The starting design is a 125-residue nanobody modelled against TFB5, a subunit of the general transcription and DNA repair factor IIH, from Heterotrichida.

Target: MVKKSEGIFICCDEPIKQYLRYLDQNHKFIIRDLGEGQLFIRQDAIKSVKEWVEEYLDQQTFRKPESANNFTN

Starting nanobody: QVQLVESGGGSVQAGGSLRLSCAASGSIDSNFAMGWFRQAPGKEREGVAALRLRDGSTYYANSVKGRFTVSLDNAKNTVYLQMNSLKPEDTALYYCAAAAPIVSRGGGVYVYQYWGQGTQVTVSA

In silico complex, binder last:
Amino acid sequence: MVKKSEGIFICCDEPIKQYLRYLDQNHKFIIRDLGEGQLFIRQDAIKSVKEWVEEYLDQQTFRKPESANNFTN
Amino acid sequence: QVQLVESGGGSVQAGGSLRLSCAASGSIDSNFAMGWFRQAPGKEREGVAALRLRDGSTYYANSVKGRFTVSLDNAKNTVYLQMNSLKPEDTALYYCAAAAPIVSRGGGVYVYQYWGQGTQVTVSA
Repeated sequence: MVKKSEGIFICCDEPIKQYLRYLDQNHKFIIRDLGEGQLFIRQDAIKSVKEWVEEYLDQQTFRKPESANNFTN
Repeated sequence: QVQLVESGGGSVQAGGSLRLSCAASGSIDSNFAMGWFRQAPGKEREGVAALRLRDGSTYYANSVKGRFTVSLDNAKNTVYLQMNSLKPEDTALYYCAAAAPIVSRGGGVYVYQYWGQGTQVTVSA
């Protein structure tokens, strides 16, 4: 009998890993921190992680619209 | 929709070498990463080595640095793990895995969704 893993391995850039570790304080989805941008997380958290990271990246894209220097001004 | 087939496992004495192969087929492209994981009896599965398909960049666990080398044959979508100077503690079931990006807007989050069946490596003292 082979038991299925209840977690899933992911890898990510270090800023994204720091963001996910922050979210883990309340959402408790990281099972094991593997170092070097790698995490073992609950499999049911995959959709949440996708949504959280997409939101994070969208905020980074629009965080500095008033400066305009990021649009090759 | 990605299939992974490992081969190359076996039994060797300490100090010996083995080369594992992982042939990938299906809907895999250069945005994927491929890696090797292992699990010894009674231990958690751990990452051993990985390679990004886009640029060939590699990662190694500290326990295998200098002894293991991961490489890619682009023409065959095949990743290899050359294991030299093997130790009894390298005894494990070795899995090939492929990770797909889950954030298309340039986020670096990859999920290891595809796994092979594993190939046994046994290193006797």

Residues are numbered sequentially along each chain, without an antibody numbering scheme. All structures and binding effects here are computed, and none is measured.

The binder's CDR3 lies along a target strand, with backbone hydrogen bonds from Tyr110 to target Cys11 and from Tyr112 to target Phe9. Binder Phe37, Arg45, Tyr112 and Trp115 gather around Phe9, while Val111 touches target Ile8 and Ile10. Binder Ile102, Val103 and Val109 rest against a target helix, between Val49 and Glu54. In CDR2, Arg52 forms a salt bridge with target Asp13. Each round mutates the best design so far, called the parent sequence.

## Round 1

Computationally, the binder carrying V103T/G108Y binds more favorably than the starting design. Thr103 keeps valine's branched shape and adds a hydroxyl, which hydrogen-bonds to target Glu54. Where Gly108 only grazed the target, Tyr108 lies against its hydrophobic Ile16 and Leu57. Either change could help, and both enter the parent sequence.

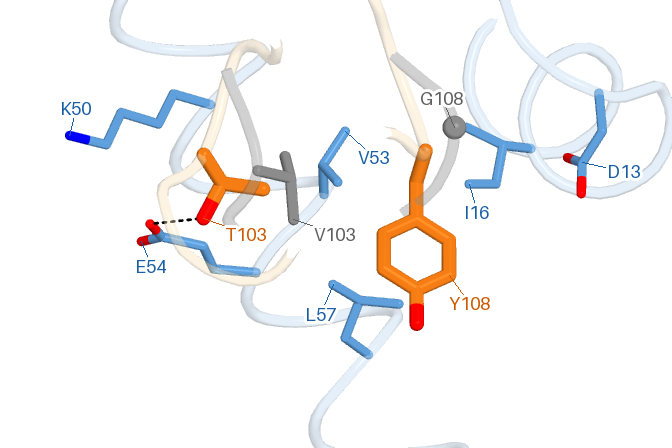
V103T/G108Y near target Ile16, Glu54 and Leu57, with old side chains gray, new ones orange and target residues blue. The close-ups each come from a single predicted structure, whose polar contacts are dashed; the discussion ignores those that don't recur across predictions.

## Round 2

Swapping in I102A/Y112R is predicted to leave a far weaker binder. In the parent, Ile102 touches target Val49 and Lys50, and Tyr112 covers target Phe9 and Cys11. The variant has no reliable pose, so we can only suspect that losing these nonpolar surfaces is the cause.

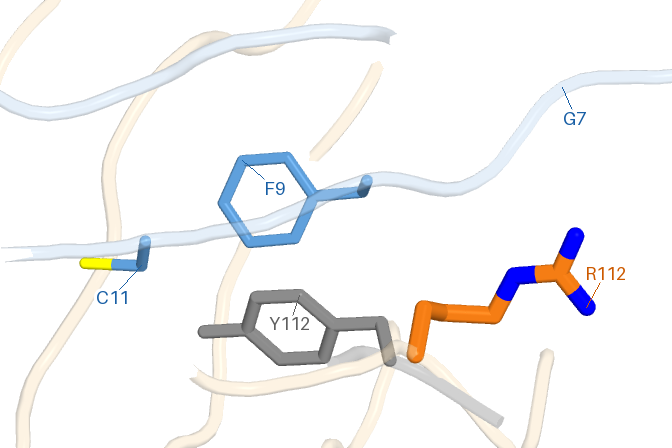
Y112R beside target Phe9 and Cys11.

## Round 3

The Y110M/V111F variant is expected to lose affinity. Met110 preserves the backbone bond and packing with target Cys11, and Phe111 adds target Ile46 to valine's contacts. However, binder Thr103 and Arg105 lose their hydrogen bonds to target Glu54. The extra bulk may disturb how the loop sits.

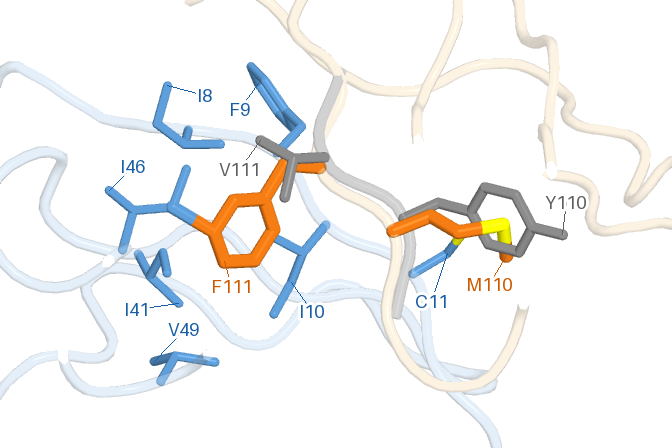
Y110M/V111F with target Ile8, Ile10, Cys11 and Ile46.

## Round 4

R105L/Y108R/V109L makes the nanobody bind worse in the prediction. Leu105 stays on the target helix but gives up arginine's salt bridge to Asp58, while Arg108 gains one to target Asp13. Val109 touched target Ile10, Cys12, Ile16 and Val53, whereas Leu109 reaches only Ile10. The new charge pair apparently cannot offset the other changes.

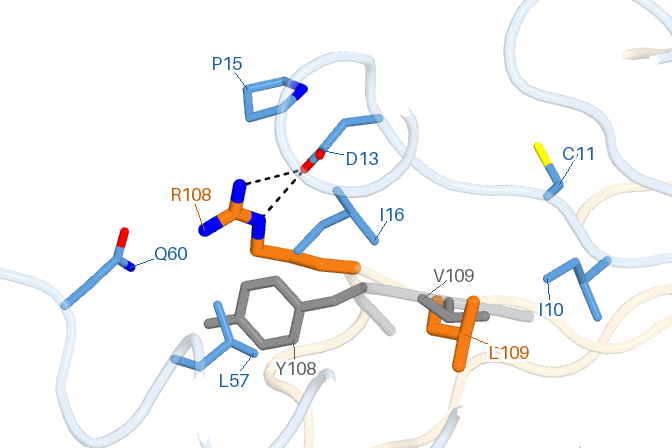
Y108R/V109L near target Ile10, Asp13, Ile16 and Leu57.

## Round 5

Computationally, the binder carrying V109P binds comparably to the parent sequence, which is retained. Pro109 keeps target Ile16 and Val53 but lets go of Ile10 and Cys12. Proline is compact and nonpolar like valine, which may explain the tolerance, even though two hydrogen bonds to target Glu54 disappear.

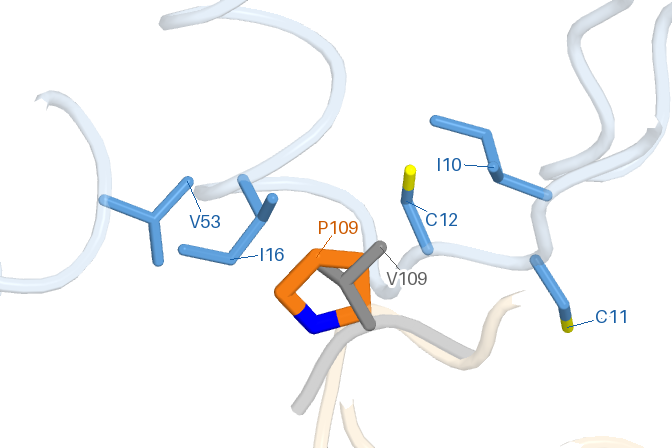
V109P among target Ile10, Cys12, Ile16 and Val53.

## Round 6

Swapping in T103N should, by prediction, leave a weaker binder. Thr103 both packs against and hydrogen-bonds to target Glu54, whereas Asn103 merely brushes the helix. Polarity alone seems insufficient here, and threonine's short, branched shape probably matters too.

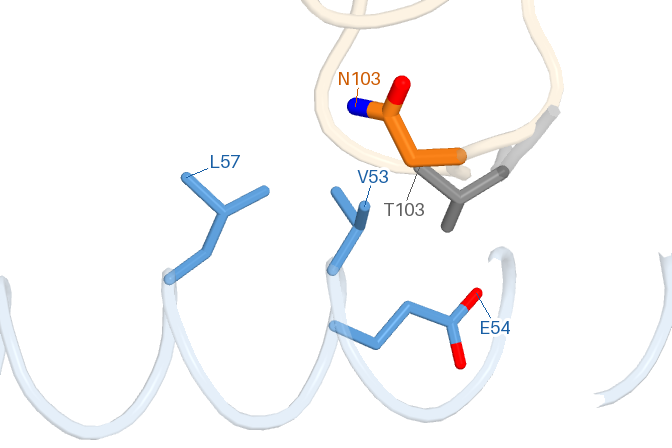
T103N facing target Val53, Glu54 and Leu57.

## Round 7

The R105L variant is predicted to keep about the same affinity, and the parent sequence stays. Leu105 still touches target Glu54 but loses the hydrogen bond to its backbone, the contact with Leu57 and the salt bridge to Asp58. Binder Tyr108 gains a backbone bond to target Asp13, perhaps compensating. This suggests that round 4's loss involves positions 108 or 109.

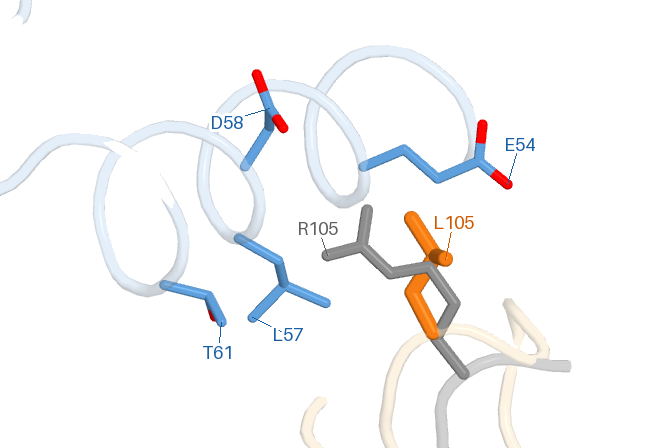
R105L beside target Glu54, Leu57 and Asp58.

## Round 8

T103V/V109T makes the modelled binding worse, and the pose shifts. Val103 touches target Val53 and Glu54 but cannot make threonine's hydrogen bond. Thr109 keeps only target Cys12 of valine's four partners. A hydroxyl plausibly suits that hydrophobic patch poorly, although the two effects cannot be separated.

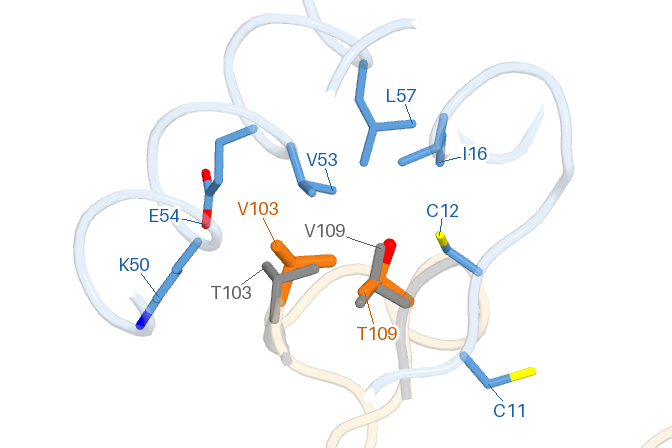
T103V/V109T with target Cys12, Ile16, Val53 and Glu54.

## Round 9

Computationally, the binder carrying A33V/Y59R/V111A binds more favorably than the parent sequence. Positions 33 and 59 had no stable contacts in the parent. Now Val33 and Arg59 both touch Phe71 in the target's tail, and Arg59 hydrogen-bonds to the backbone of target Glu36. The smaller Ala111 keeps target Ile8 and releases Ile10, while binder Ser104 replaces Thr103 in bonding to target Glu54. No single mutation can take the credit, and all three are carried forward.

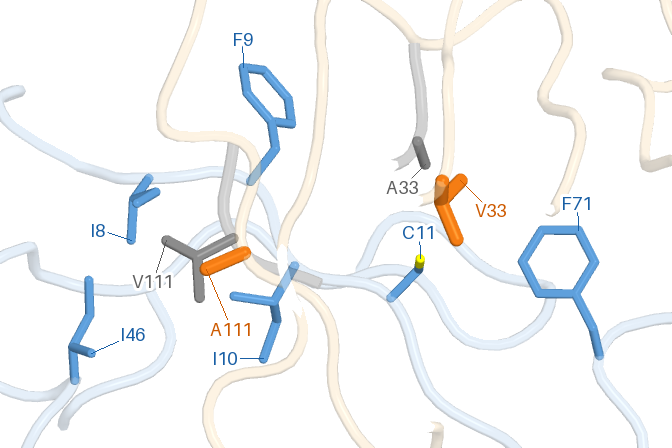
A33V/V111A with target Ile8, Ile10 and Phe71.

## Round 10

Swapping in Y112R alone is expected to leave a far weaker binder. Tyr112 packs against target Phe9 and bonds to its backbone, but Arg112 does neither and only skims target Ile8. The aromatic ring probably holds the backbone in place for strand pairing. This mutation could by itself account for round 2.

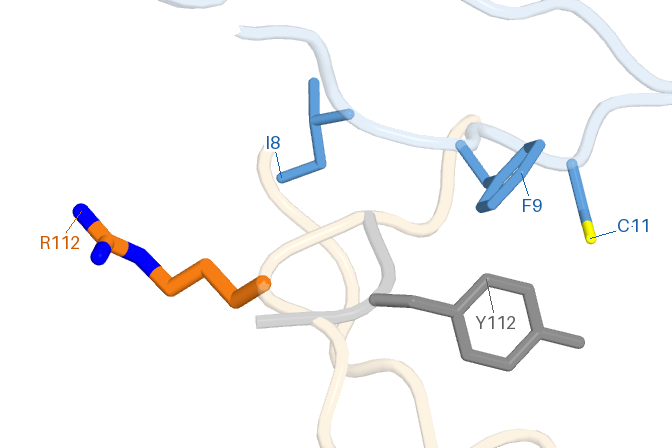
Y112R near target Ile8, Phe9 and Cys11.

## Round 11

The G106P variant is predicted to gain affinity and becomes the parent sequence. Gly106 had no stable contact and Pro106 hardly reaches target Leu57, so direct packing explains little. Proline restricts the backbone and may favor a better loop shape. The pose shifts: binder Arg59 forms a salt bridge with target Asp13, and Thr103 takes back the Glu54 hydrogen bond from Ser104.

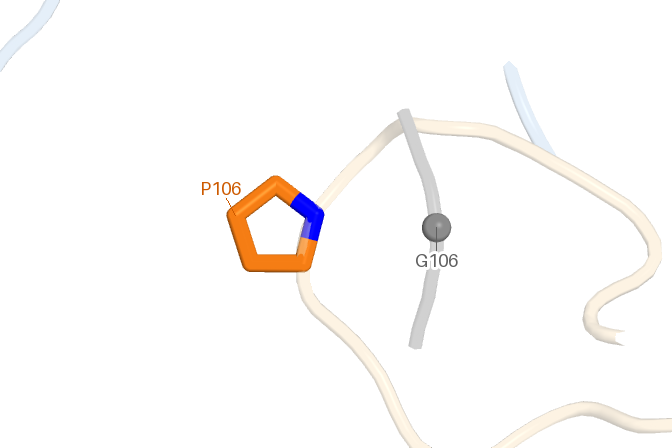
G106P, with the old binder laid onto the new pose and no target residue close enough to draw.

## Round 12

R59S/V109D makes predicted binding far worse, with no dependable pose. Serine cannot supply Arg59's salt bridge to target Asp13. Aspartate puts a charge where Val109 met target Cys12, Ile16 and Val53, and burying it there would likely be costly. Either change may be responsible.

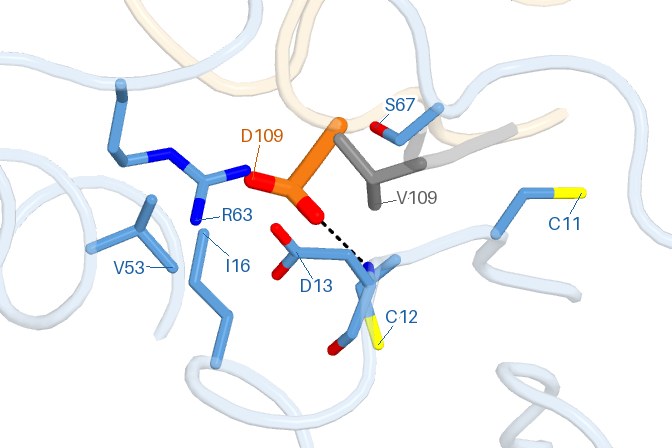
V109D near target Cys12, Asp13, Ile16 and Val53.

## Round 13

Computationally, the binder carrying R59P/T103R/Y110R binds much less favorably than the parent sequence. The replaced residues engaged target Asp13, Glu54 and Cys11, respectively. Arginine might seem a natural partner for Glu54, but it is far longer than threonine. Without a trustworthy pose, the loss cannot be traced to one site.

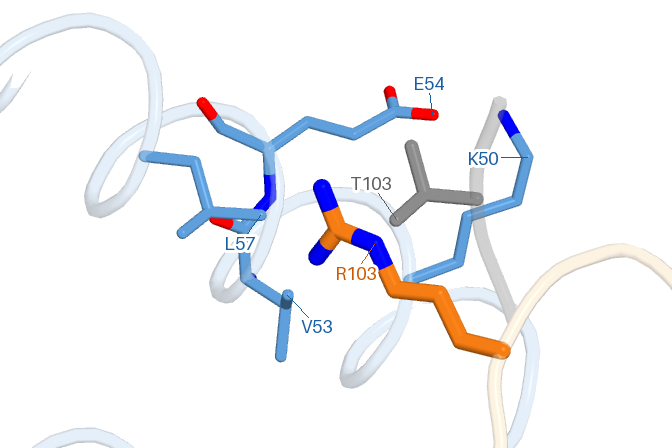
T103R by target Val53, Glu54 and Leu57, with the variant laid onto the earlier design's pose.

## Round 14

Swapping in Y108V is predicted to leave a weaker binder. In the current parent, Tyr108 lies along target Cys11, Cys12 and Asp13 and makes a backbone bond to Asp13. Val108 instead touches target Ile16 and Leu57, and binder Arg105 loses its salt bridge to target Glu54. The larger ring may help hold the loop against the strand's end.

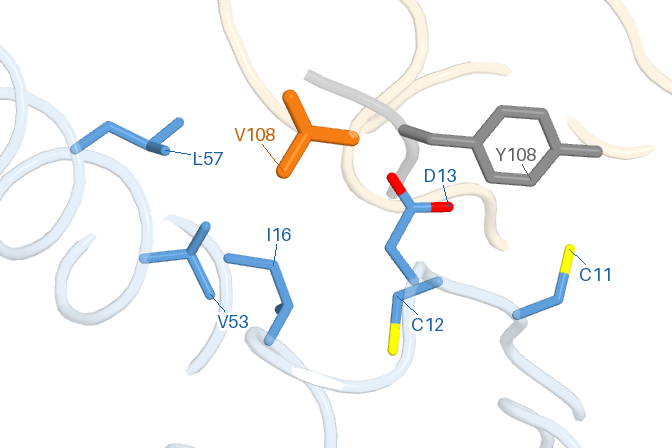
Y108V with target Cys12, Asp13, Ile16 and Leu57.

## Round 15

The Y108G/V109G/Y112P variant is expected to lose much of its affinity. The pose shifts, and the glycines make only glancing contact where tyrosine and valine packed around target Cys12. Pro112 still touches target Phe9 but loses the backbone bond, consistent with proline having no amide hydrogen to donate.

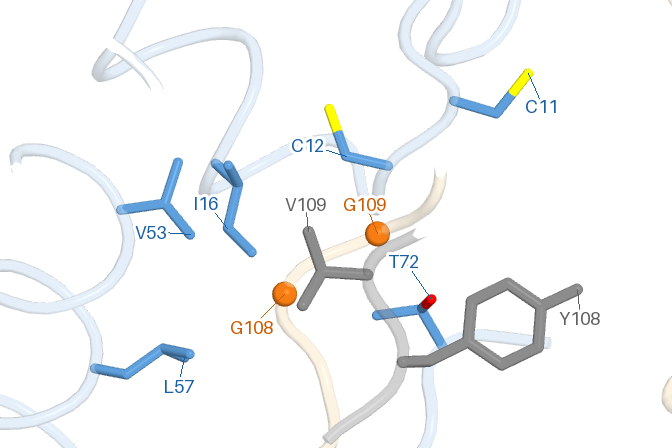
Y108G/V109G near target Cys12, Ile16 and Val53, with the old binder laid onto the new pose.

## Round 16

R59F/Y110P/Y112W makes the nanobody bind far worse in the model, and no credible pose emerges. Phe59 cannot form the salt bridge to target Asp13, Pro110 probably disrupts backbone pairing with target Cys11, and Trp112 may crowd target Phe9. Tryptophan is never tested alone, so its own effect remains unknown.

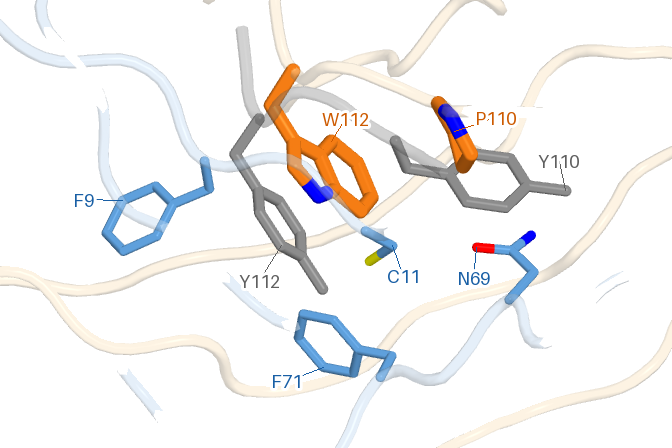
Y110P/Y112W beside target Phe9 and Cys11.

## Round 17

Computationally, the binder carrying Y108L/Y110L binds less favorably than the parent sequence. Leu110, like methionine earlier, preserves the backbone bond and packing with target Cys11. Leu108 touches only target Leu57, giving up tyrosine's contacts from Cys11 to Asp13, and the Arg59 salt bridge disappears. The resemblance to round 14 points toward position 108, without proving it.

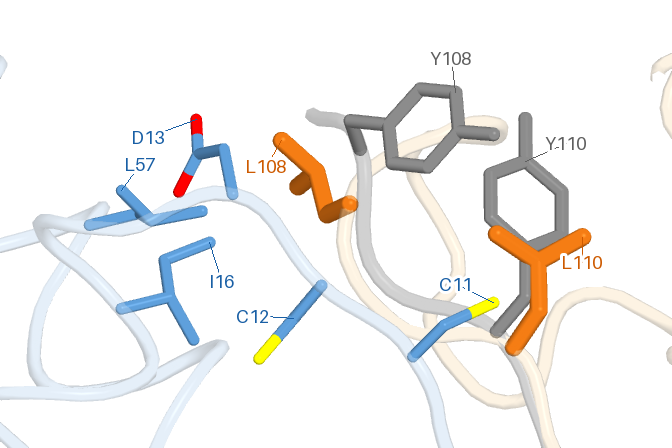
Y108L/Y110L with target Cys11, Asp13 and Leu57.

## What the predictions favor

The best design comes from round 11 and carries A33V/Y59R/V103T/G106P/G108Y/V111A. It is predicted to bind far better than the start, with a confidently modelled interface.

Final nanobody: QVQLVESGGGSVQAGGSLRLSCAASGSIDSNFVMGWFRQAPGKEREGVAALRLRDGSTRYANSVKGRFTVSLDNAKNTVYLQMNSLKPEDTALYYCAAAAPITSRPGYVYAYQYWGQGTQVTVSA

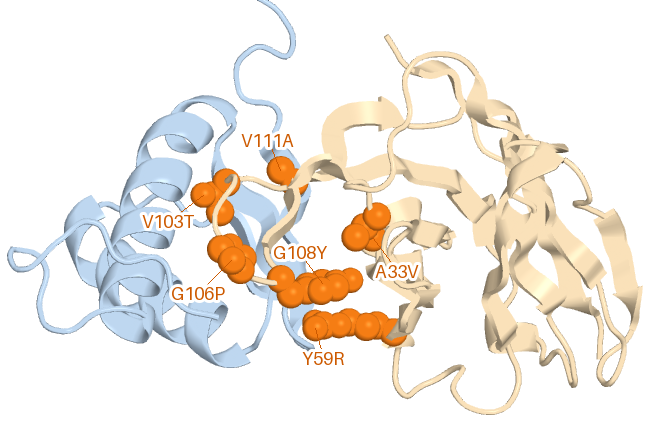
The final complex, with the target pale blue, the binder pale orange and side chains that differ from the start as orange spheres.

The predictions favor a CDR3 that pairs its backbone with target Phe9, Cys11 and Asp13 through binder positions 112, 110 and 108. Tyrosine is preferred at 112, where it joins Phe37, Arg45 and Trp115 around Phe9, and also at 108. Position 110 keeps its contacts as methionine or leucine, though neither appears in an improved design.

Against the target's hydrophobic Ile16 and Val53, position 109 seems to need a compact nonpolar residue, valine or proline. On the helix, the favored design has Ile102 against target Lys50 and Thr103 bonding to Glu54, while Arg105 appears replaceable by leucine. Proline is favored over glycine at 106, probably for loop shape. Arg59 complements target Asp13, although its benefit is not separated from that of Val33 and Ala111.

The clearest things to avoid are arginine at 112, asparagine at 103 and valine at 108. Combined mutations also argue against proline at the strand-pairing positions 110 and 112, and against polar or charged side chains at 109.